Scientist: The target is the C-terminal domain of a Paenibacillus beta-galactosidase: MQSRLPAGVTAQLRTDGDSDYVFLLNFSGAVARVELDQNGYVDVESGKVVTGQVELPVNGAYILRRNANTVQK

The starting antibody Fv, numbered sequentially along each chain, is: VH: QVQLVQSGAEVRKPGASTKVSCKASGYTSLYDPTHWVRQAPGQGLEWMGIIVLGDVPATYAQKLQGRVTMTRDTSTSTVYMELSSLRSEDTAVYYCARTPPRSSYHFSIFAYWGQGTLVTVSS VL: QSVLTQPSSVSGTPGQRVTISCSGSSSNIGGHYVNWYQQLPGTAPKLLIYGNNKRPSGVPDRFSGSKSGTSASLAISGLQSEDEADYYCAALDSSLKAAVFGGGTKLTVL

This is the structural model for those sequences.
């Protein structure tokens, strides 16, 4: 995930044992497109499945969740 | 709605460390970012960094890199800021601040502030 | 040496309108939303304006914010004695990957 980030976007990863979480923070001052490295992400705020890419608004953040078994590498 | 309570004032010698706690009560979320901001006596506000999840914060202010550590205990809704190798210019009131609940688009909004913790560094 | 530039002080009389300027650059105000904080003596800052021009619940409508280019402004109409405080503008900065503040403006009500 971090190697795919646009300039000015940061990511933080966390797990609770069942789910993995990705927090994306947009410092860039522009709308940023972040390419997702796999399927299975859900936006925790809306509950919608997201695939392909997400658009981070200015000053925006996304909190994404997926099943923990897909991240155990 | 959200209430942030910080640990009490501290006096430290140069070269020591300080660790300030910030406990949230009321409506809270695992996902709400916490910022730390300090204010030296008679001076303005200075941003120190942001923590969202886990033991690794999203970013620290560049001038503090290597001396500041932010951690979180989700079981107690408490965030910690530790500043090491203290200098006299680190004398300040240290504030924690949180974004509004469910503010996934506007993590930069400091809607709730702790009461502040005075850390005095003197020889 | 704050990243955002504010006047060190402004003053007005009760009932008048005052403005507080905040000047930045393309890396901060030019690309990001501006927030304003009020700090009464001896207290923590309080959110006054967010998203350039929005007021949180409990903030009177005599406080307003605006942004143009790389500058922002806080206006206070119907000035009251309890408005005497320090005021800070803030924004994200893309170059620093940080939040940045103005140096603060002391408002005096004469």
């Amino acid at each position: 995930m971090q190697s795919r980030l646009p300039a000015g976007v940061t990511a933080q990863l966390r797990t609770d044992g069942d789910s993995d979480y990705v927090f994306l923070l947009n410092f860039s001052g522009a709308v940023a497109r972040v390419e997702l490295d796999q399927n299975g992400y859900v936006d925790v705020e809306s509950g919608k499945v997201v695939t392909g890419q997400v658009e981070l608004p200015v000053n925006g953040a996304y909190i994404l969740r997926r099943n923990a078994n897909t991240v155990q590498k | 709605q959200v209430q942030l309570v910080q640990s009490g004032a501290e006096v430290r010698k140069p070269g020591a460390s300080t660790k300030v706690s910030c406990k949230a009560s009321g409506y809270t979320s695992l996902y709400d970012p916490t910022h730390w901001v300090r204010q030296a006596p008679g001076q303005g506000l200075e941003w120190m960094g942001i923590i969202v999840l886990g033991d690794v914060p999203a970013t620290y202010a560049q001038k503090l890199q290597g001396r500041v550590t932010m951690t979180r205990d989700t079981s107690t809704s408490t965030v910690y800021m530790e500043l090491s190798s203290l200098r006299s210019e680190d004398t300040a009131v240290y504030y924690c601040a949180r974004t509004p609940p469910r503010s996934s688009y506007h993590f930069s909004i400091f809607a709730y502030w702790g009461q502040g913790t005075l850390v005095t560094v003197s020889s | 040496q704050s990243v955002l530039t504010q006047p060190s002080s402004v003053s007005g009389t009760p009932g008048q309108r005052v403005t507080i300027s905040c000047s930045g650059s393309s890396s901060n105000i030019g690309g990001h939303y501006v927030n304003w904080y009020q700090q009464l003596p001896g207290t923590a800052p309080k959110l006054l304006i967010y998203g350039n021009n929005k007021r949180p619940s409990g903030v009177p409508d005599r406080f307003s914010g605006s942004k143009s280019g790389t500058s922002a402004s806080l206006a206070i109409s119907g000035l009251q004695s309890e408005d005497e405080a320090d005021y800070y503008c803030a924004a994200l900065d893309s170059s620093l990957k940080a939040a940045v503040f103005g140096g603060g403006t002391k408002l005096t009500v004469l």

Colleague: All structures and effects here are model predictions, untested by experiment.

Scientist: The first step combines heavy-chain V56F, P101Y and S108D. V56 makes a backbone hydrogen bond to target Q12, P101 has no stable contact, and S108 hydrogen-bonds to target N59. Is the effect on affinity positive, negative or null?

Colleague: Strongly positive, as predicted, so this becomes the baseline. Y101 lies against target V44, E45, A61, Y62 and I63, hydrogen-bonding to D43 and the I63 backbone. F56 meets target R14 and F23, while D108 keeps the bond to N59. The tyrosine plausibly fills unused surface, though no mutation is isolated.

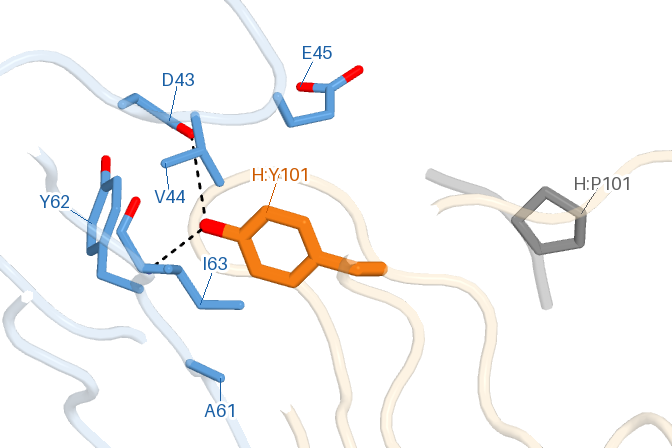
Heavy-chain P101Y near target D43, V44, E45 and A61 to I63, with the old binder overlaid on the new pose (old side chain gray, new orange, target blue). Here and below, any dashes link polar atoms that lie close in one sampled model; some don't hold up in repeat predictions, and the text doesn't count them.

Scientist: Light-chain S94 rests on target S28. Does S94L help or hurt?

Colleague: Neither, in the model, so serine stays. Leucine touches the same small polar residue, which probably offers little hydrophobic surface to bury.

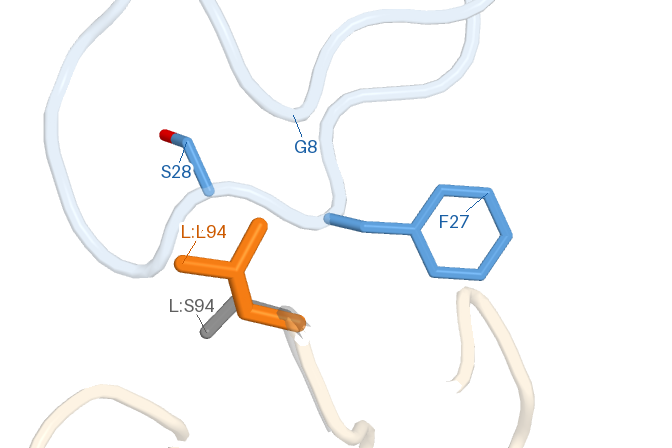
Light-chain S94L with target G8, F27 and S28.

Scientist: Heavy-chain Y31, in CDR-H1, contacts target V44 and I63. True or false: Y31F weakens binding.

Colleague: False; predicted binding barely shifts, and tyrosine stays. Phenylalanine keeps those contacts and adds target Y21. The ring seems to matter more than the hydroxyl on this hydrophobic patch.

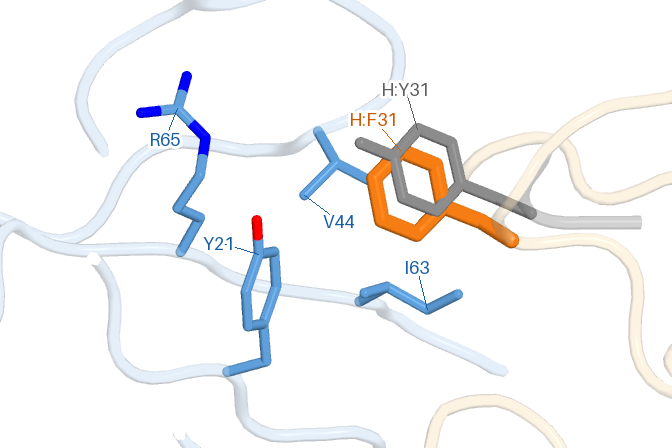
Heavy-chain Y31F with target Y21, V44, I63 and R65.

Scientist: Next come heavy-chain D55S, F107R and D108N. D55 has a backbone hydrogen bond to target R14, and D108 bonds to N59. F107 nestles among target L25 to F27 and N59 to A61, pairing backbones with N59. With only these differences, would binding remain the same?

Colleague: No, it is predicted to fall sharply, and the model cannot place the antibody reliably. Putting a charge into F107's largely nonpolar site is a plausible cause, but the other mutations may contribute.

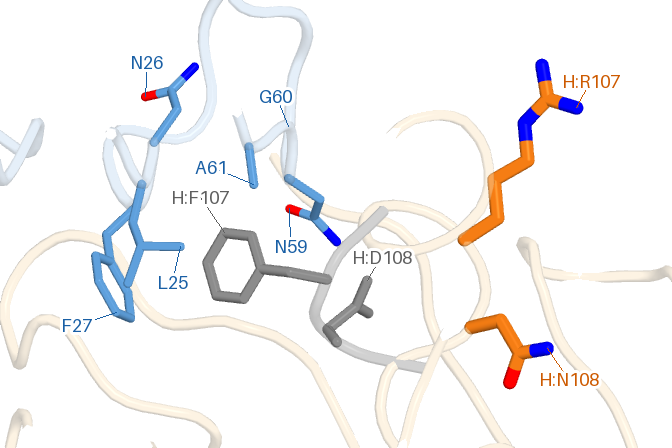
Heavy-chain F107R and D108N, overlaid on the baseline pose, with target L25 to F27 and N59 to A61.

Scientist: Light-chain Y33 leans on target V58 and N59. Which way does Y33N move affinity, if at all?

Colleague: Down, the model says. Asparagine only grazes N59 and loses V58, so it is probably too short to cover this target loop.

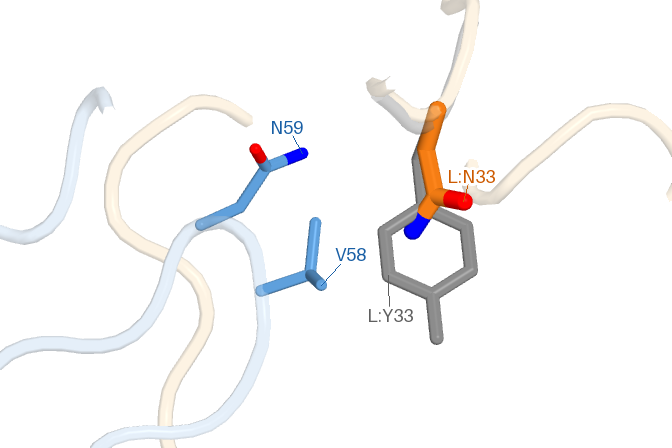
Light-chain Y33N with target V58 and N59.

Scientist: Light-chain L92, in CDR-L3, touches target F27 and N59. Does L92F help or hurt?

Colleague: It hurts predicted binding badly. Phenylalanine keeps F27 but loses N59, and light-chain H32 trades its hydrogen bond with the target G29 backbone for one with N59. The rigid ring may fit poorly between these loops.

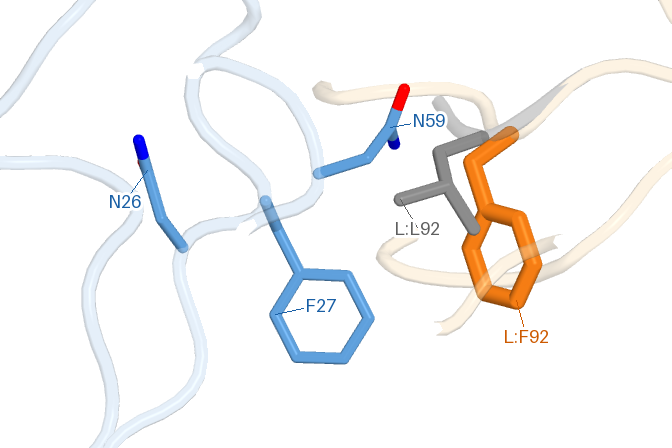
Light-chain L92F with target N26, F27 and N59.

Scientist: Heavy-chain R102 just brushes target E45 and A61. True or false: R102K makes a weaker binder.

Colleague: False; computed binding is about the same, so arginine stays. Lysine also skims E45, and heavy-chain S104 gains a hydrogen bond to target Y62. Either positive side chain seems acceptable here.

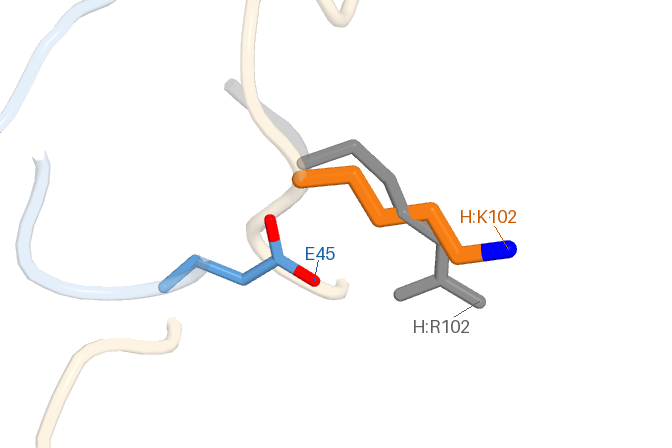
Heavy-chain R102K with target E45.

Scientist: Light-chain K97 lies against target F27. If K97R were the only difference, would binding hold steady?

Colleague: Yes, it is expected to, and lysine is kept. Arginine makes the same contact, presumably because either long side chain can lie along the ring.

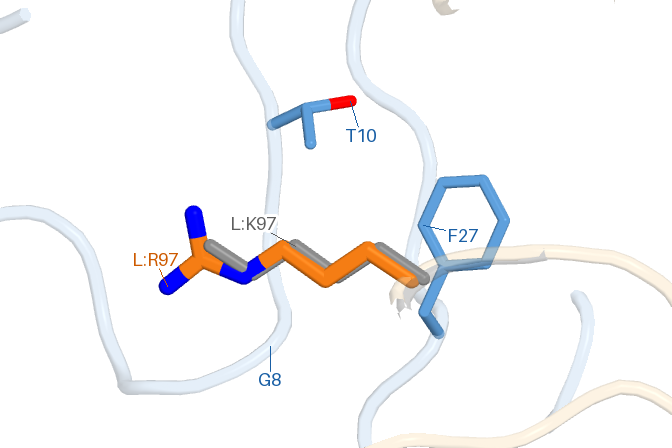
Light-chain K97R with target G8, T10 and F27.

Scientist: Now take heavy-chain F56V and H106S with light-chain G31S. F56 contacts target R14 and F23, H106 contacts N59, and G31 hardly reaches G29 and V58. Is the effect positive, negative or null?

Colleague: Negative, by prediction. V56 touches target Q12 and R14 but misses F23, S106 still meets N59, and S31 settles on G29. Lost aromatic packing could explain it, though the mutations cannot be separated.

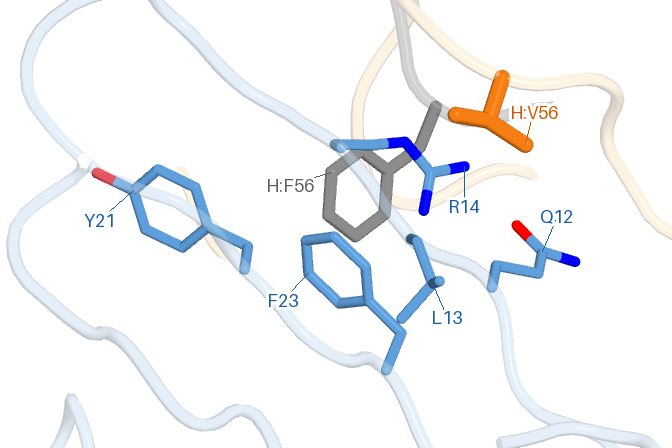
Heavy-chain F56V with target Q12, L13, R14, Y21 and F23.

Scientist: What about heavy-chain S103A and D108Y with light-chain Y33F? S103 hydrogen-bonds to target D43 and touches Y62, D108 bonds to N59, and Y33 covers V58 and N59. Do they help or hurt?

Colleague: They hurt modelled binding considerably. A103 loses the D43 bond, while Y108 and F33 both still engage N59. Heavy-chain F107 loses target N26, and light-chain H32 its bond to G29. The missing serine hydroxyl or crowding around N59 could be responsible.

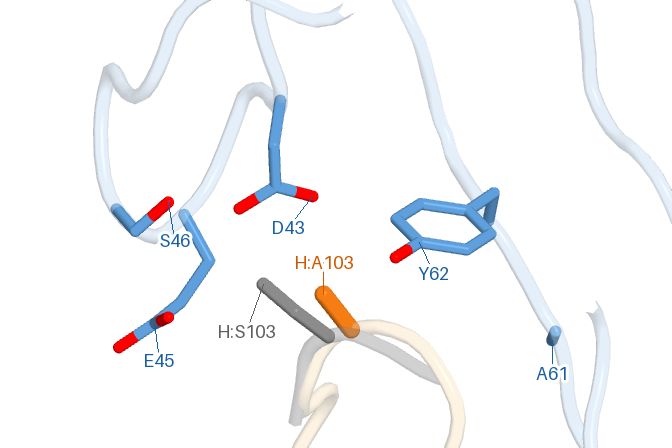
Heavy-chain S103A with target D43, E45, S46, A61 and Y62.

Scientist: Heavy-chain F107 spans target L25 to F27 and N59 to A61. True or false: F107M alone weakens binding.

Colleague: True, it becomes much weaker in the prediction. Methionine keeps the backbone bond to N59 but loses G60 and A61, and heavy-chain S103 lets go of target D43. Hydrophobicity alone seems insufficient; the flat ring probably fills the site and steadies CDR-H3.

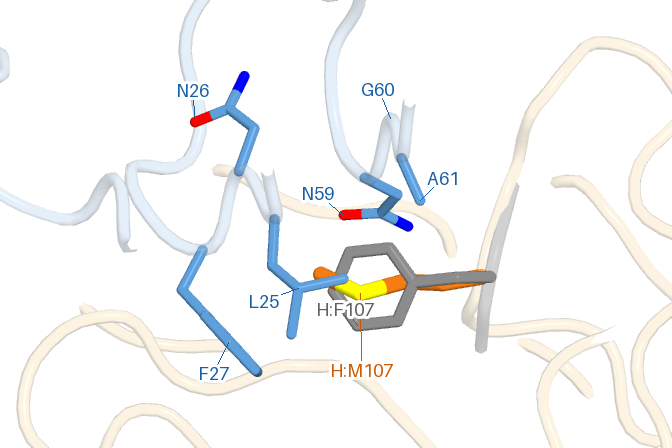
Heavy-chain F107M with target L25 to F27 and N59 to A61.

Scientist: Consider heavy-chain P57D and D108W with light-chain L92Q. P57 grazes target Q12 and R14, D108 bonds to N59, and L92 touches F27 and N59. Would binding remain the same?

Colleague: No, the prediction drops steeply, and no dependable binding arrangement emerges. Bulk beside N59 or a polar group against F27 might be at fault, but there are no trustworthy contacts to judge from.

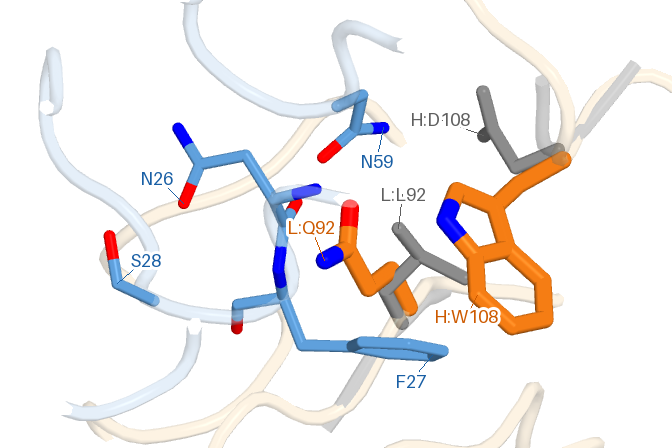
Light-chain L92Q and heavy-chain D108W, overlaid on the baseline pose, with target N26, F27, S28 and N59.

Scientist: Heavy-chain Y105 makes only glancing contact with target N59, G60 and A61. Is the effect of Y105G positive, negative or null?

Colleague: Positive in the model, making this the new baseline. G105 forms a backbone-to-backbone hydrogen bond with target A61. Heavy-chain S103 gains a backbone bond to target E45, and heavy-chain L53 reaches R14. Shedding an underused ring may let CDR-H3 settle closer.

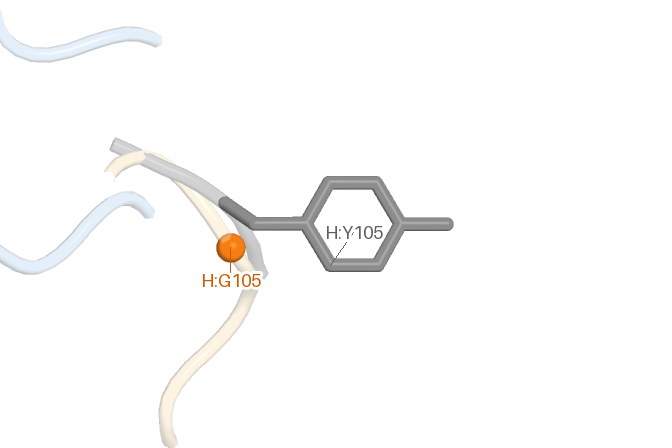
Heavy-chain Y105G, with no target residue near enough to be drawn.

Scientist: Next are heavy-chain Y101R, S104A and F107W. Y101 contacts target F23 and A61 to I63, bonding to the I63 backbone. S104 touches P57 and Y62 and pairs backbones with A61, while F107 sits between L25 to F27 and N59 to A61. Help or hurt?

Colleague: They hurt predicted affinity greatly. R101 barely reaches target E45, and A104 has no lasting contact. W107 stays in the site, but its backbone bond to N59 gives way to a bond with the G60 backbone. Heavy-chain S103 also loses hydrogen bonds to D43 and E45. Much of the loop's grip appears undone, with no single mutation clearly responsible.

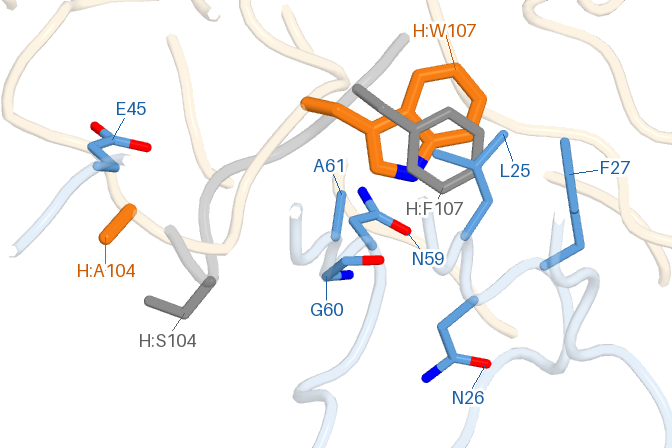
Heavy-chain F107W and S104A with target L25 to F27, E45 and N59 to A61.

Scientist: Take heavy-chain F56V, G105N and H106S. F56 now only skims target Q12 and L13, G105 pairs backbones with A61, and H106 contacts N59. True or false: these weaken binding.

Colleague: True, it is predicted to weaken. N105 keeps the A61 bond, but V56 barely meets Q12, S106 barely meets N59, and heavy-chain S103 loses its bonds to target D43 and E45. The loop may shift. F56V and H106S also appear together in an earlier unfavorable step, so G105N need not be the cause.

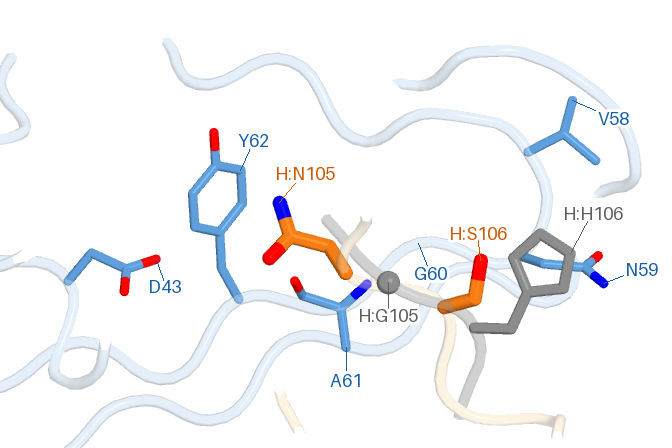
Heavy-chain G105N and H106S with target D43 and V58 to Y62.

Scientist: Which design comes out best overall?

Colleague: The one carrying heavy-chain V56F, P101Y, Y105G and S108D. It is predicted to bind far better than the start, with moderate confidence in its interface: VH: QVQLVQSGAEVRKPGASTKVSCKASGYTSLYDPTHWVRQAPGQGLEWMGIIVLGDFPATYAQKLQGRVTMTRDTSTSTVYMELSSLRSEDTAVYYCARTPYRSSGHFDIFAYWGQGTLVTVSS VL: QSVLTQPSSVSGTPGQRVTISCSGSSSNIGGHYVNWYQQLPGTAPKLLIYGNNKRPSGVPDRFSGSKSGTSASLAISGLQSEDEADYYCAALDSSLKAAVFGGGTKLTVL

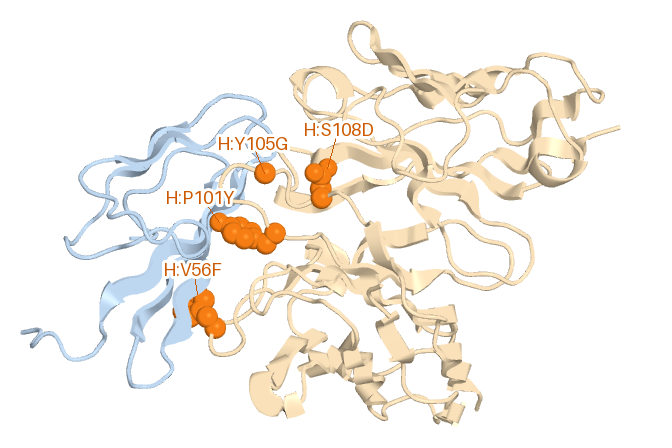
The final complex, with target pale blue, binder pale orange and side chains differing from the start as orange spheres.

Scientist: So what does this target want from a binder?

Colleague: The predictions favor an interface centered on CDR-H3. In the heavy chain, that means phenylalanine at 107 between target L25 to F27 and N59 to A61, and glycine at 105 pairing with the A61 backbone. Less separable evidence supports tyrosine at 101 over target F23 and A61 to I63, serine at 103 for D43 and E45, and aspartate at 108 for N59. In the light chain, they favor tyrosine at 33 over target V58 and N59, and leucine at 92 against F27 and N59.

Conservative swaps at heavy-chain 31 and 102 and light-chain 97 look neutral, as does leucine at light-chain 94. The predictions argue against replacing heavy-chain F107, shortening light-chain Y33 or putting a ring at light-chain 92, and, more tentatively, against bulky residues at heavy-chain 108.